# Changes to a minibinder against ribosome hibernation promotion factor

A tyrosine on a β-strand marked the site, with a run of hydrophobic side chains beside it and charged residues around the rim. The target was ribosome hibernation promotion factor from a bioreactor metagenome, and the binder was an 87-residue, three-helix minibinder. All structures and outcomes were computed, and none had experimental support.

Target sequence: MPEEKEFDIIRKKHFAIKPMMPEEAILQMNLLDHTFFVFRDSESNALSIVYQRKNGGYGLIETDDVQ

Starting binder: GKKKLVKKFHKTMKSVFNKVDEADDDEDDLKLSKRNKRRLRRFGRKLLRYAKKLKKNVSEKELEKAIEILLIYYLNAIMKLAEEDNQ

The two are predicted to dock like this:
Amino acid sequence: MPEEKEFDIIRKKHFAIKPMMPEEAILQMNLLDHTFFVFRDSESNALSIVYQRKNGGYGLIETDDVQ
Amino acid sequence: GKKKLVKKFHKTMKSVFNKVDEADDDEDDLKLSKRNKRRLRRFGRKLLRYAKKLKKNVSEKELEKAIEILLIYYLNAIMKLAEEDNQ
């Protein structure tokens, strides 16, 4: 019962993971006025993060996901 | 199989952690404090334990979907802790 309850909570959290290129993810991050943005890279099909660097420019973290 | 999915999830979290840990050498890059690296490692162990519990209770396809969600949680935790450290 606790296992199913915790699984349901995770499923109810809504993450919009859209396939896109990193350049589009940067635009989305800036439009939302966020300092980072989680997305699915449309070429690698990996979950990834773009983020703002301290003194300008952007960083990209790509996962080696199960896909 | 399901065991391989959980093993790969663990490796993926380790790989991402190492990339964040390497950023300490770049003053302009994303950094985590020593305290928040410990919190992130503890959170990763919690997520791994949950994935192992799910493995016993769900189909392989359901497990794959759940692991993606858990990885999203891990990625979001990294960024939230980094924002704490950069404020």
């Amino acid at each position: 019962m606790p296992e199913e309850k915790e699984f349901d909570i995770i499923r109810k959290k809504h993450f919009a993971i859209k396939p896109m290129m990193p350049e589009e993810a940067i635009l989305q991050m800036n439009l939302l006025d966020h300092t980072f943005f989680v997305f699915r890279d449309s070429e690698s099909n990996a979950l990834s993060i773009v983020y703002q660097r301290k003194n300008g420019g952007y960083g990209l973290i790509e996962t080696d996901d199960v896909q | 199989g399901k065991k391989k999915l959980v093993k790969k999830f663990h490796k993926t979290m380790k790989s991402v952690f190492n990339k964040v840990d390497e950023a300490d050498d770049d003053e302009d890059d994303l950094k985590l404090s020593k305290r928040n690296k410990r919190r992130l490692r503890r959170f990763g162990r919690k997520l791994l334990r949950y994935a192992k519990k799910l493995k016993k209770n769900v189909s392989e396809k359901e497990l794959e979907k759940a692991i993606e969600i858990l990885l999203i949680y891990y990625l979001n935790a990294i960024m939230k802790l980094a924002e704490e450290d950069n404020q």

In the starting model, binder helix 3 laid Leu71, Ile72, Leu75 and Met79 across a patch including target Phe36, Leu47, Ile49 and Tyr51. Helix 1 followed the target's C-terminal tail, the next loop reached target Tyr51 and Arg53, and helix 2 met the target's N-terminal stretch. Each mutant was made from the best design so far, the template, and compared with it.

1. Introduced together, K19N and L71Y were a setback for predicted binding. Binder Lys19 in helix 1 had hydrogen-bonded to the backbone of target Glu62, and Leu71 in helix 3 had rested on target Leu47. The mutant could not be placed reliably. Asparagine may have been too short or tyrosine too bulky, but the two effects could not be separated.

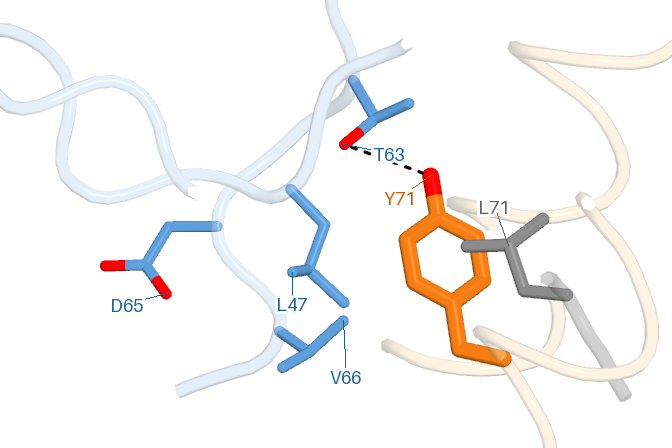
L71Y is shown with the old side chain in gray, the new one in orange, and target Leu47, Thr63, Asp65 and Val66 in blue. The close-ups each come from a single predicted structure, whose polar contacts are dashed; a bond that most other predictions lack is treated as absent in the text.

2. Once K80S was introduced, the modelled interaction strengthened, and this mutant became the template. Lys80 in binder helix 3 had made no consistent contact, and serine only grazed target Phe36. The binder shifted, however, bringing its Leu71 against target Asp65 and its Glu83 against target Thr35. Removing a long, charged side chain may have let the helix settle better.

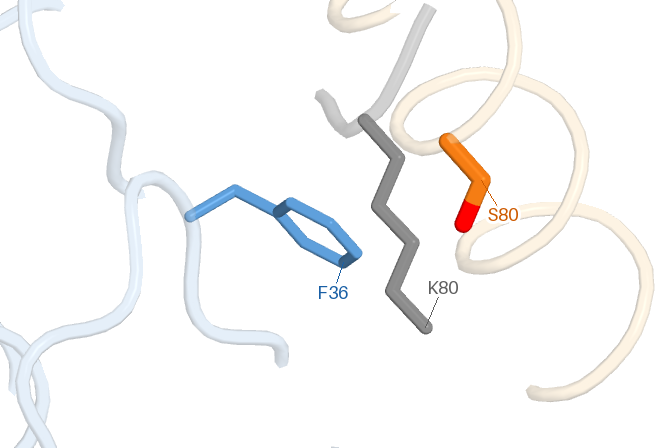
K80S is shown beside target Phe36.

3. T12H left the design a weaker binder in the prediction. In the template, Thr12 of helix 1 lay lightly against target Thr63, Asp64 and Asp65. With histidine no dependable pose emerged, perhaps because the ring needed more room than the target's tail allowed.

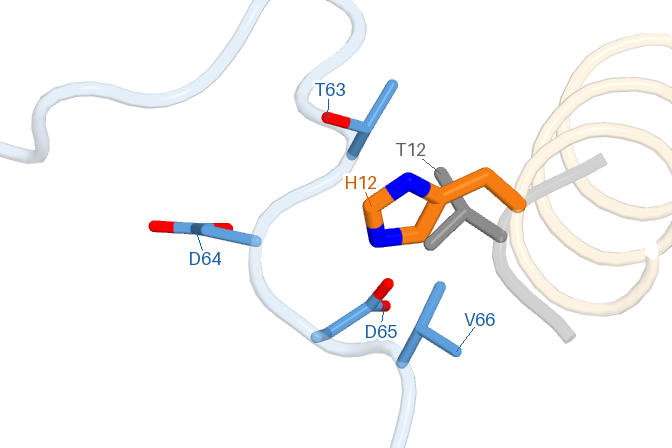
T12H is shown with target Thr63, Asp64, Asp65 and Val66.

4. Predicted binding by the D29E mutant trailed that of the template. Asp29 in the binder loop had both packed against target Tyr51 and hydrogen-bonded to it. Glutamate kept a hydrogen bond and formed a salt bridge with target Arg53, but the packing disappeared and the pose moved. The extra methylene apparently cost more in fit than the ion pair returned.

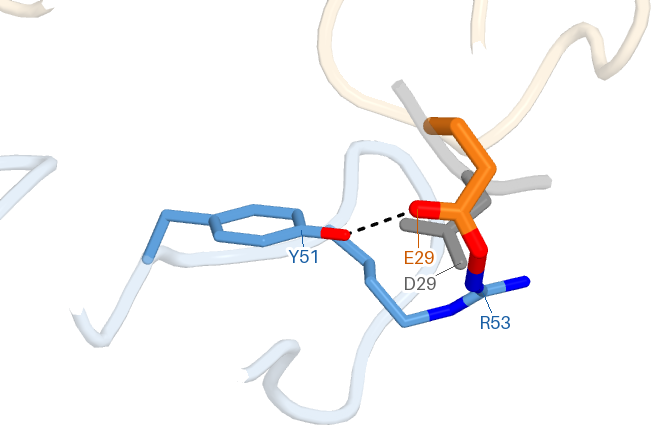
D29E is shown with target Tyr51 and Arg53.

5. V16E amounted to a predicted setback. Val16 of binder helix 1 had sat against target Thr63, and the mutant found no convincing placement. Glutamate probably spoiled a small nonpolar contact while bringing negative charge close to target Glu62 and Asp64.

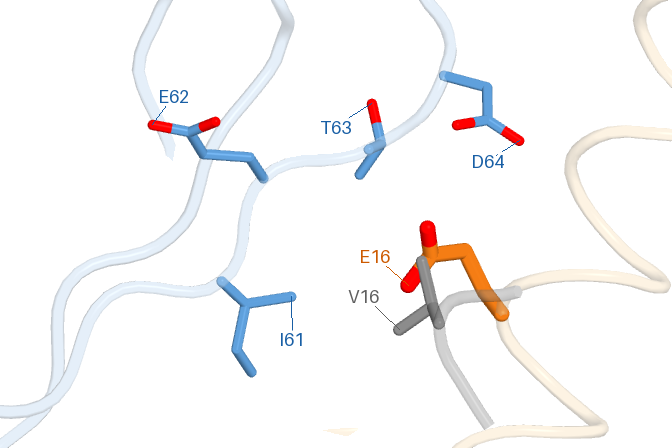
V16E is shown with target Ile61, Glu62, Thr63 and Asp64.

6. With Y73W, computed binding stayed about level with the template, which was retained. Tyr73 in binder helix 3 had leaned on target Pro2 and Ile10, whereas tryptophan found no lasting partner. That this made little difference suggested that the tyrosine's packing had contributed little.

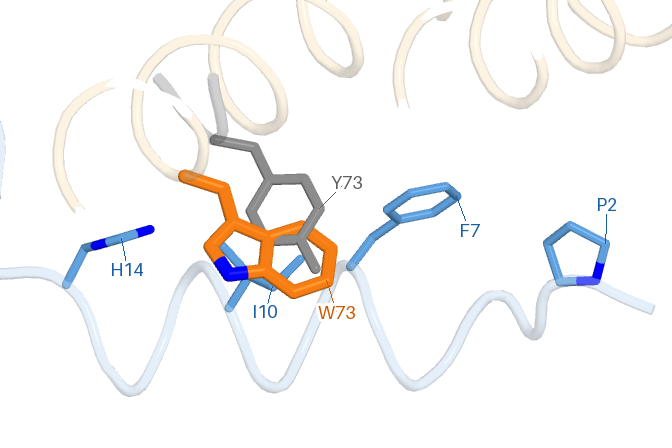
Y73W is shown with target Pro2, Phe7, Ile10 and His14.

7. Introduced as a pair, D28W and L30Y were neutral for predicted binding and were not kept. In the binder loop, Asp28 had shared a backbone hydrogen bond with target Lys54 and had both touched and hydrogen-bonded to target Asn55. Tryptophan merely brushed target Arg53, while binder Tyr30 lay against target Tyr51 as leucine had. Either both changes mattered little or their effects cancelled.

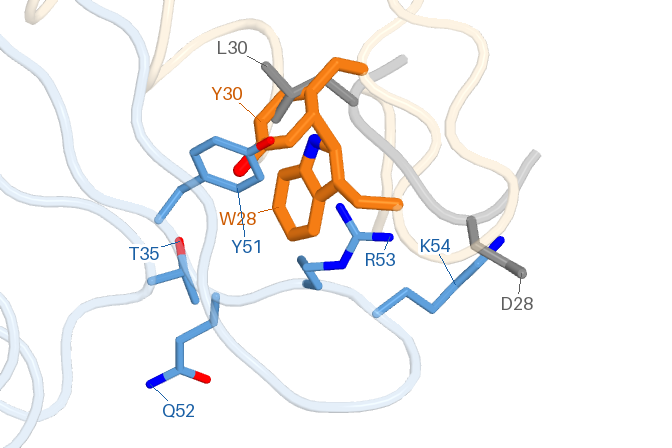
D28W and L30Y are shown near target Tyr51, Arg53 and Lys54, with the old binder laid onto the new pose.

8. Once E68H was made, the modelled interaction weakened sharply. Glu68 of binder helix 3 had formed a salt bridge with target Arg40, and the mutant had no trustworthy pose. Histidine is mostly uncharged and a poor stand-in for a carboxylate, so loss of the ion pair was the likely cause.

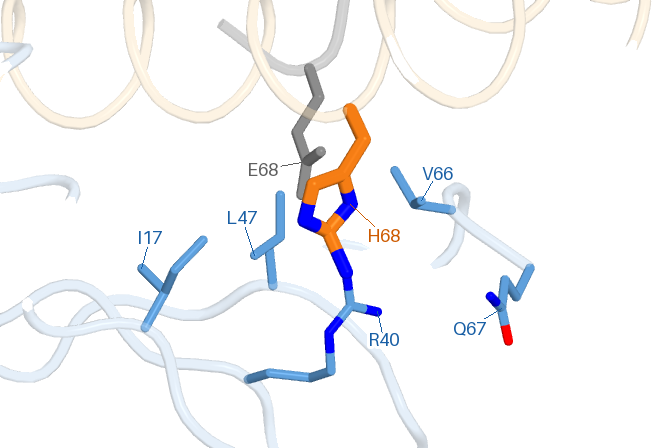
E68H is shown with target Ile17, Arg40, Leu47, Val66 and Gln67.

9. Y73E left the design a stronger predicted binder and gave the next template. Binder residue 73 exchanged its contacts with target Pro2 and Ile10 for packing and a salt bridge with target Arg11. Since tryptophan had been neutral here, the position seemed to gain more from a complementary charge than from aromatic surface.

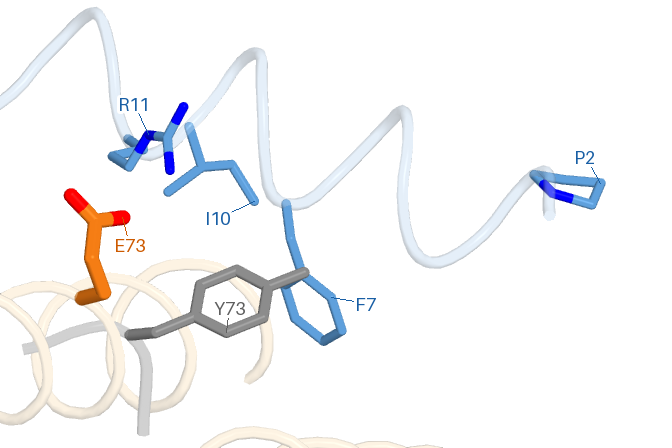
Y73E is shown with target Pro2, Phe7, Ile10 and Arg11.

10. Computed binding by the mutant carrying D24G and I72V surpassed that of the template, and both changes were carried forward. Binder residue 24 in helix 1 had no stable target contact before or after. In helix 3, Ile72 had touched target Ile17, Val38 and Leu47, and the smaller, still β-branched valine kept the first and last. These contacts did not explain the gain, and neither change could be credited alone.

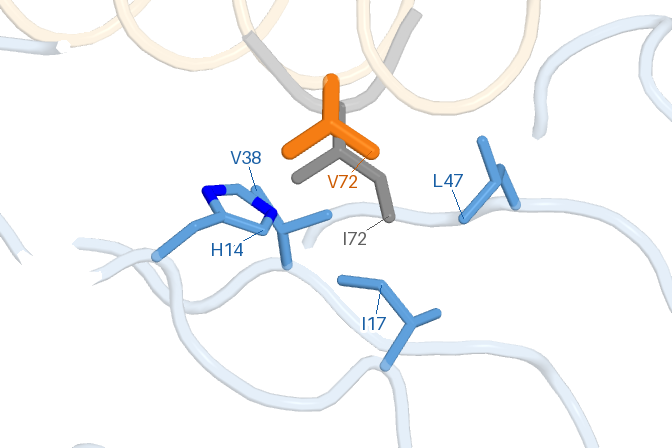
I72V is shown with target His14, Ile17, Val38 and Leu47.

11. L30F proved a large predicted setback. Leu30 in the binder loop had contacted target Tyr51, and phenylalanine reached target Phe36 and Ile61 as well. Binder Asp28 gained a salt bridge with target Arg53, but Met79 lost target Tyr51 and Glu83 lost target Thr35. The ring may have taken space from helix 3. Tyrosine had been tolerated here alongside D28W in an earlier template, though, so any crowding seemed to depend on context.

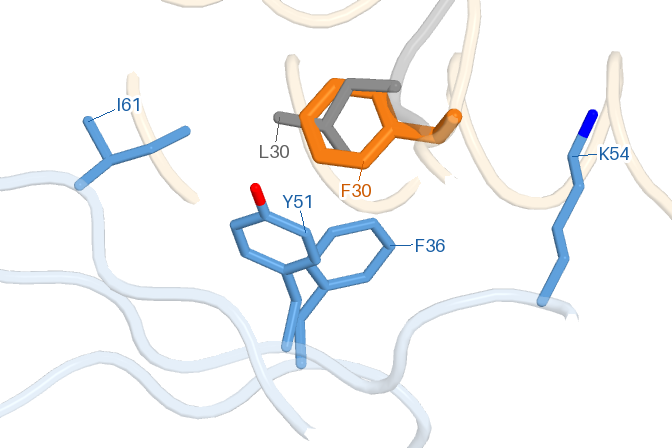
L30F is shown with target Phe36, Tyr51, Lys54 and Ile61.

12. With D26R, predicted binding improved, and the mutant became the template. Asp26 at the end of binder helix 1 had formed a salt bridge with target Arg53, whereas arginine held no steady contact. Binder Asp28 let go of target Lys54 and Asn55, while binder Asp29 packed against that lysine and hydrogen-bonded to its backbone. Binder Glu68 also gained a hydrogen bond to target Gln67. The benefit therefore looked indirect, arising from the rearranged contacts.

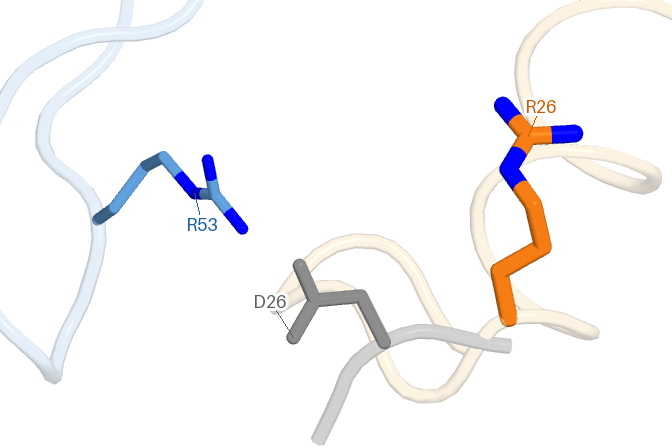
D26R is shown beside target Arg53.

13. Introduced into this template, F43K was neutral for modelled binding and was not adopted. Neither side chain engaged the target consistently from this position in helix 2. Elsewhere, binder Tyr50 and Ile69 picked up target Ile9, and binder Lys53 formed a salt bridge with target Glu6. These additions along the target's N-terminal stretch seemed to bring no net benefit.

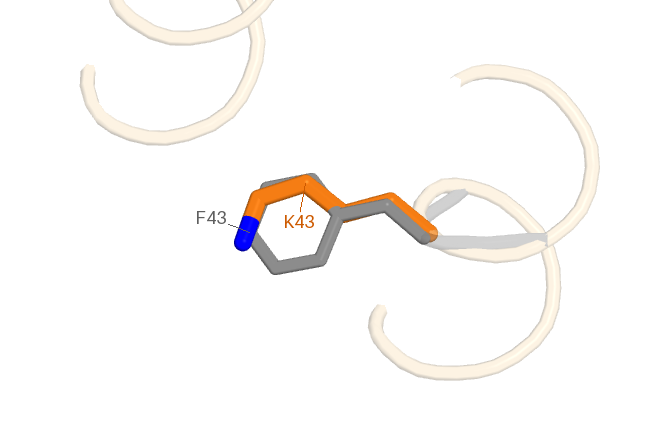
F43K is shown with the old binder laid onto the new pose and no target residue near enough to draw.

14. Once R35A and L75H were introduced, the predicted interaction weakened greatly. Arg35 in binder helix 2 had no regular target partner, but Leu75 in helix 3 had nestled among target Val38, Leu47, Ile49 and Thr63. No reliable pose remained. A polar ring in that largely hydrophobic patch was the likelier cause, although R35A was not tested separately.

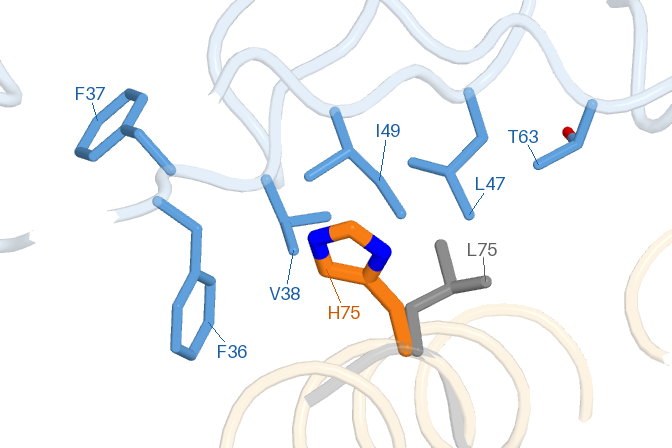
L75H is shown near target Val38, Leu47, Ile49 and Thr63, with the mutant laid onto the template's pose.

15. Predicted binding by the M79Y mutant fell far behind that of the template. Met79 in binder helix 3 had fitted against target Phe36, Ile49 and Tyr51, and with tyrosine the binder could not be positioned with confidence. Flexible methionine could presumably follow a surface that a rigid ring with a polar tip could not.

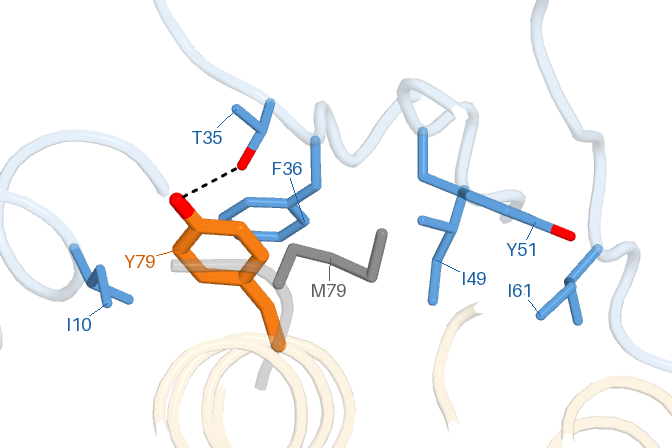
M79Y is shown near target Phe36, Ile49, Tyr51 and Ile61.

16. With D29I and I69Q, computed binding deteriorated, and the template stood. Asp29 in the binder loop had lain against target Arg53 and Lys54 and hydrogen-bonded to the latter's backbone, whereas isoleucine moved onto target Tyr51. Binder residue 69 in helix 3 traded a glancing contact with target Lys13 for one with Phe15. The pose shifted, and the backbone of binder Asn86 lost its hydrogen bond to target Lys54. Losing the aspartate was a plausible cause, consistent with D29E, but I69Q may have contributed.

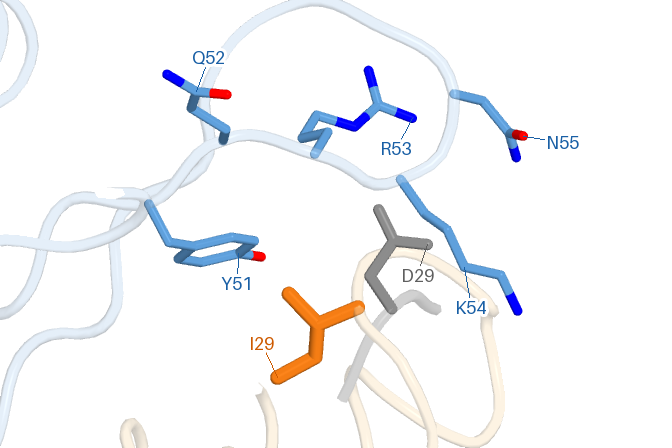
D29I is shown with target Tyr51, Gln52, Arg53, Lys54 and Asn55.

The best design was mutant 12, which carried D24G, D26R, I72V, Y73E and K80S. Its interface was modelled with confidence, and its predicted binding was far better than that of the starting binder.

Final binder: GKKKLVKKFHKTMKSVFNKVDEAGDREDDLKLSKRNKRRLRRFGRKLLRYAKKLKKNVSEKELEKAIEILLVEYLNAIMSLAEEDNQ

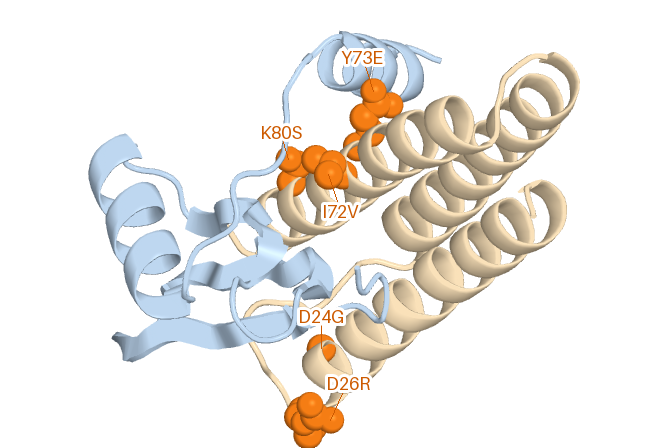
The final complex is shown with the target in pale blue, the binder in pale orange, and side chains that differ from the start as orange spheres.

The predictions favored an aliphatic face on binder helix 3, with Leu71, Val72, Leu75 and Met79 covering target Ile17, Phe36, Val38, Leu47, Ile49 and Tyr51. Around that face they favored glutamate at binder position 68 for target Arg40, glutamate at 73, which paired with target Arg11 when introduced, and a small serine at 80. Along the target's tail, the preferred binder residues remained a compact Thr12, a nonpolar Val16 and a long Lys19, the last tested only in a double mutant. In and near the binder loop, the models preferred Asp29 beside target Lys54, Leu30 on target Tyr51, and arginine over aspartate at 26.

The predictions argued against rings at binder positions 12, 68, 79 and probably 75, as well as phenylalanine at 30, negative charge at 16 and a longer acid at 29. Extra contacts alone were a poor guide, and the favored designs kept the hydrophobic face aliphatic while adjusting size and charge around it.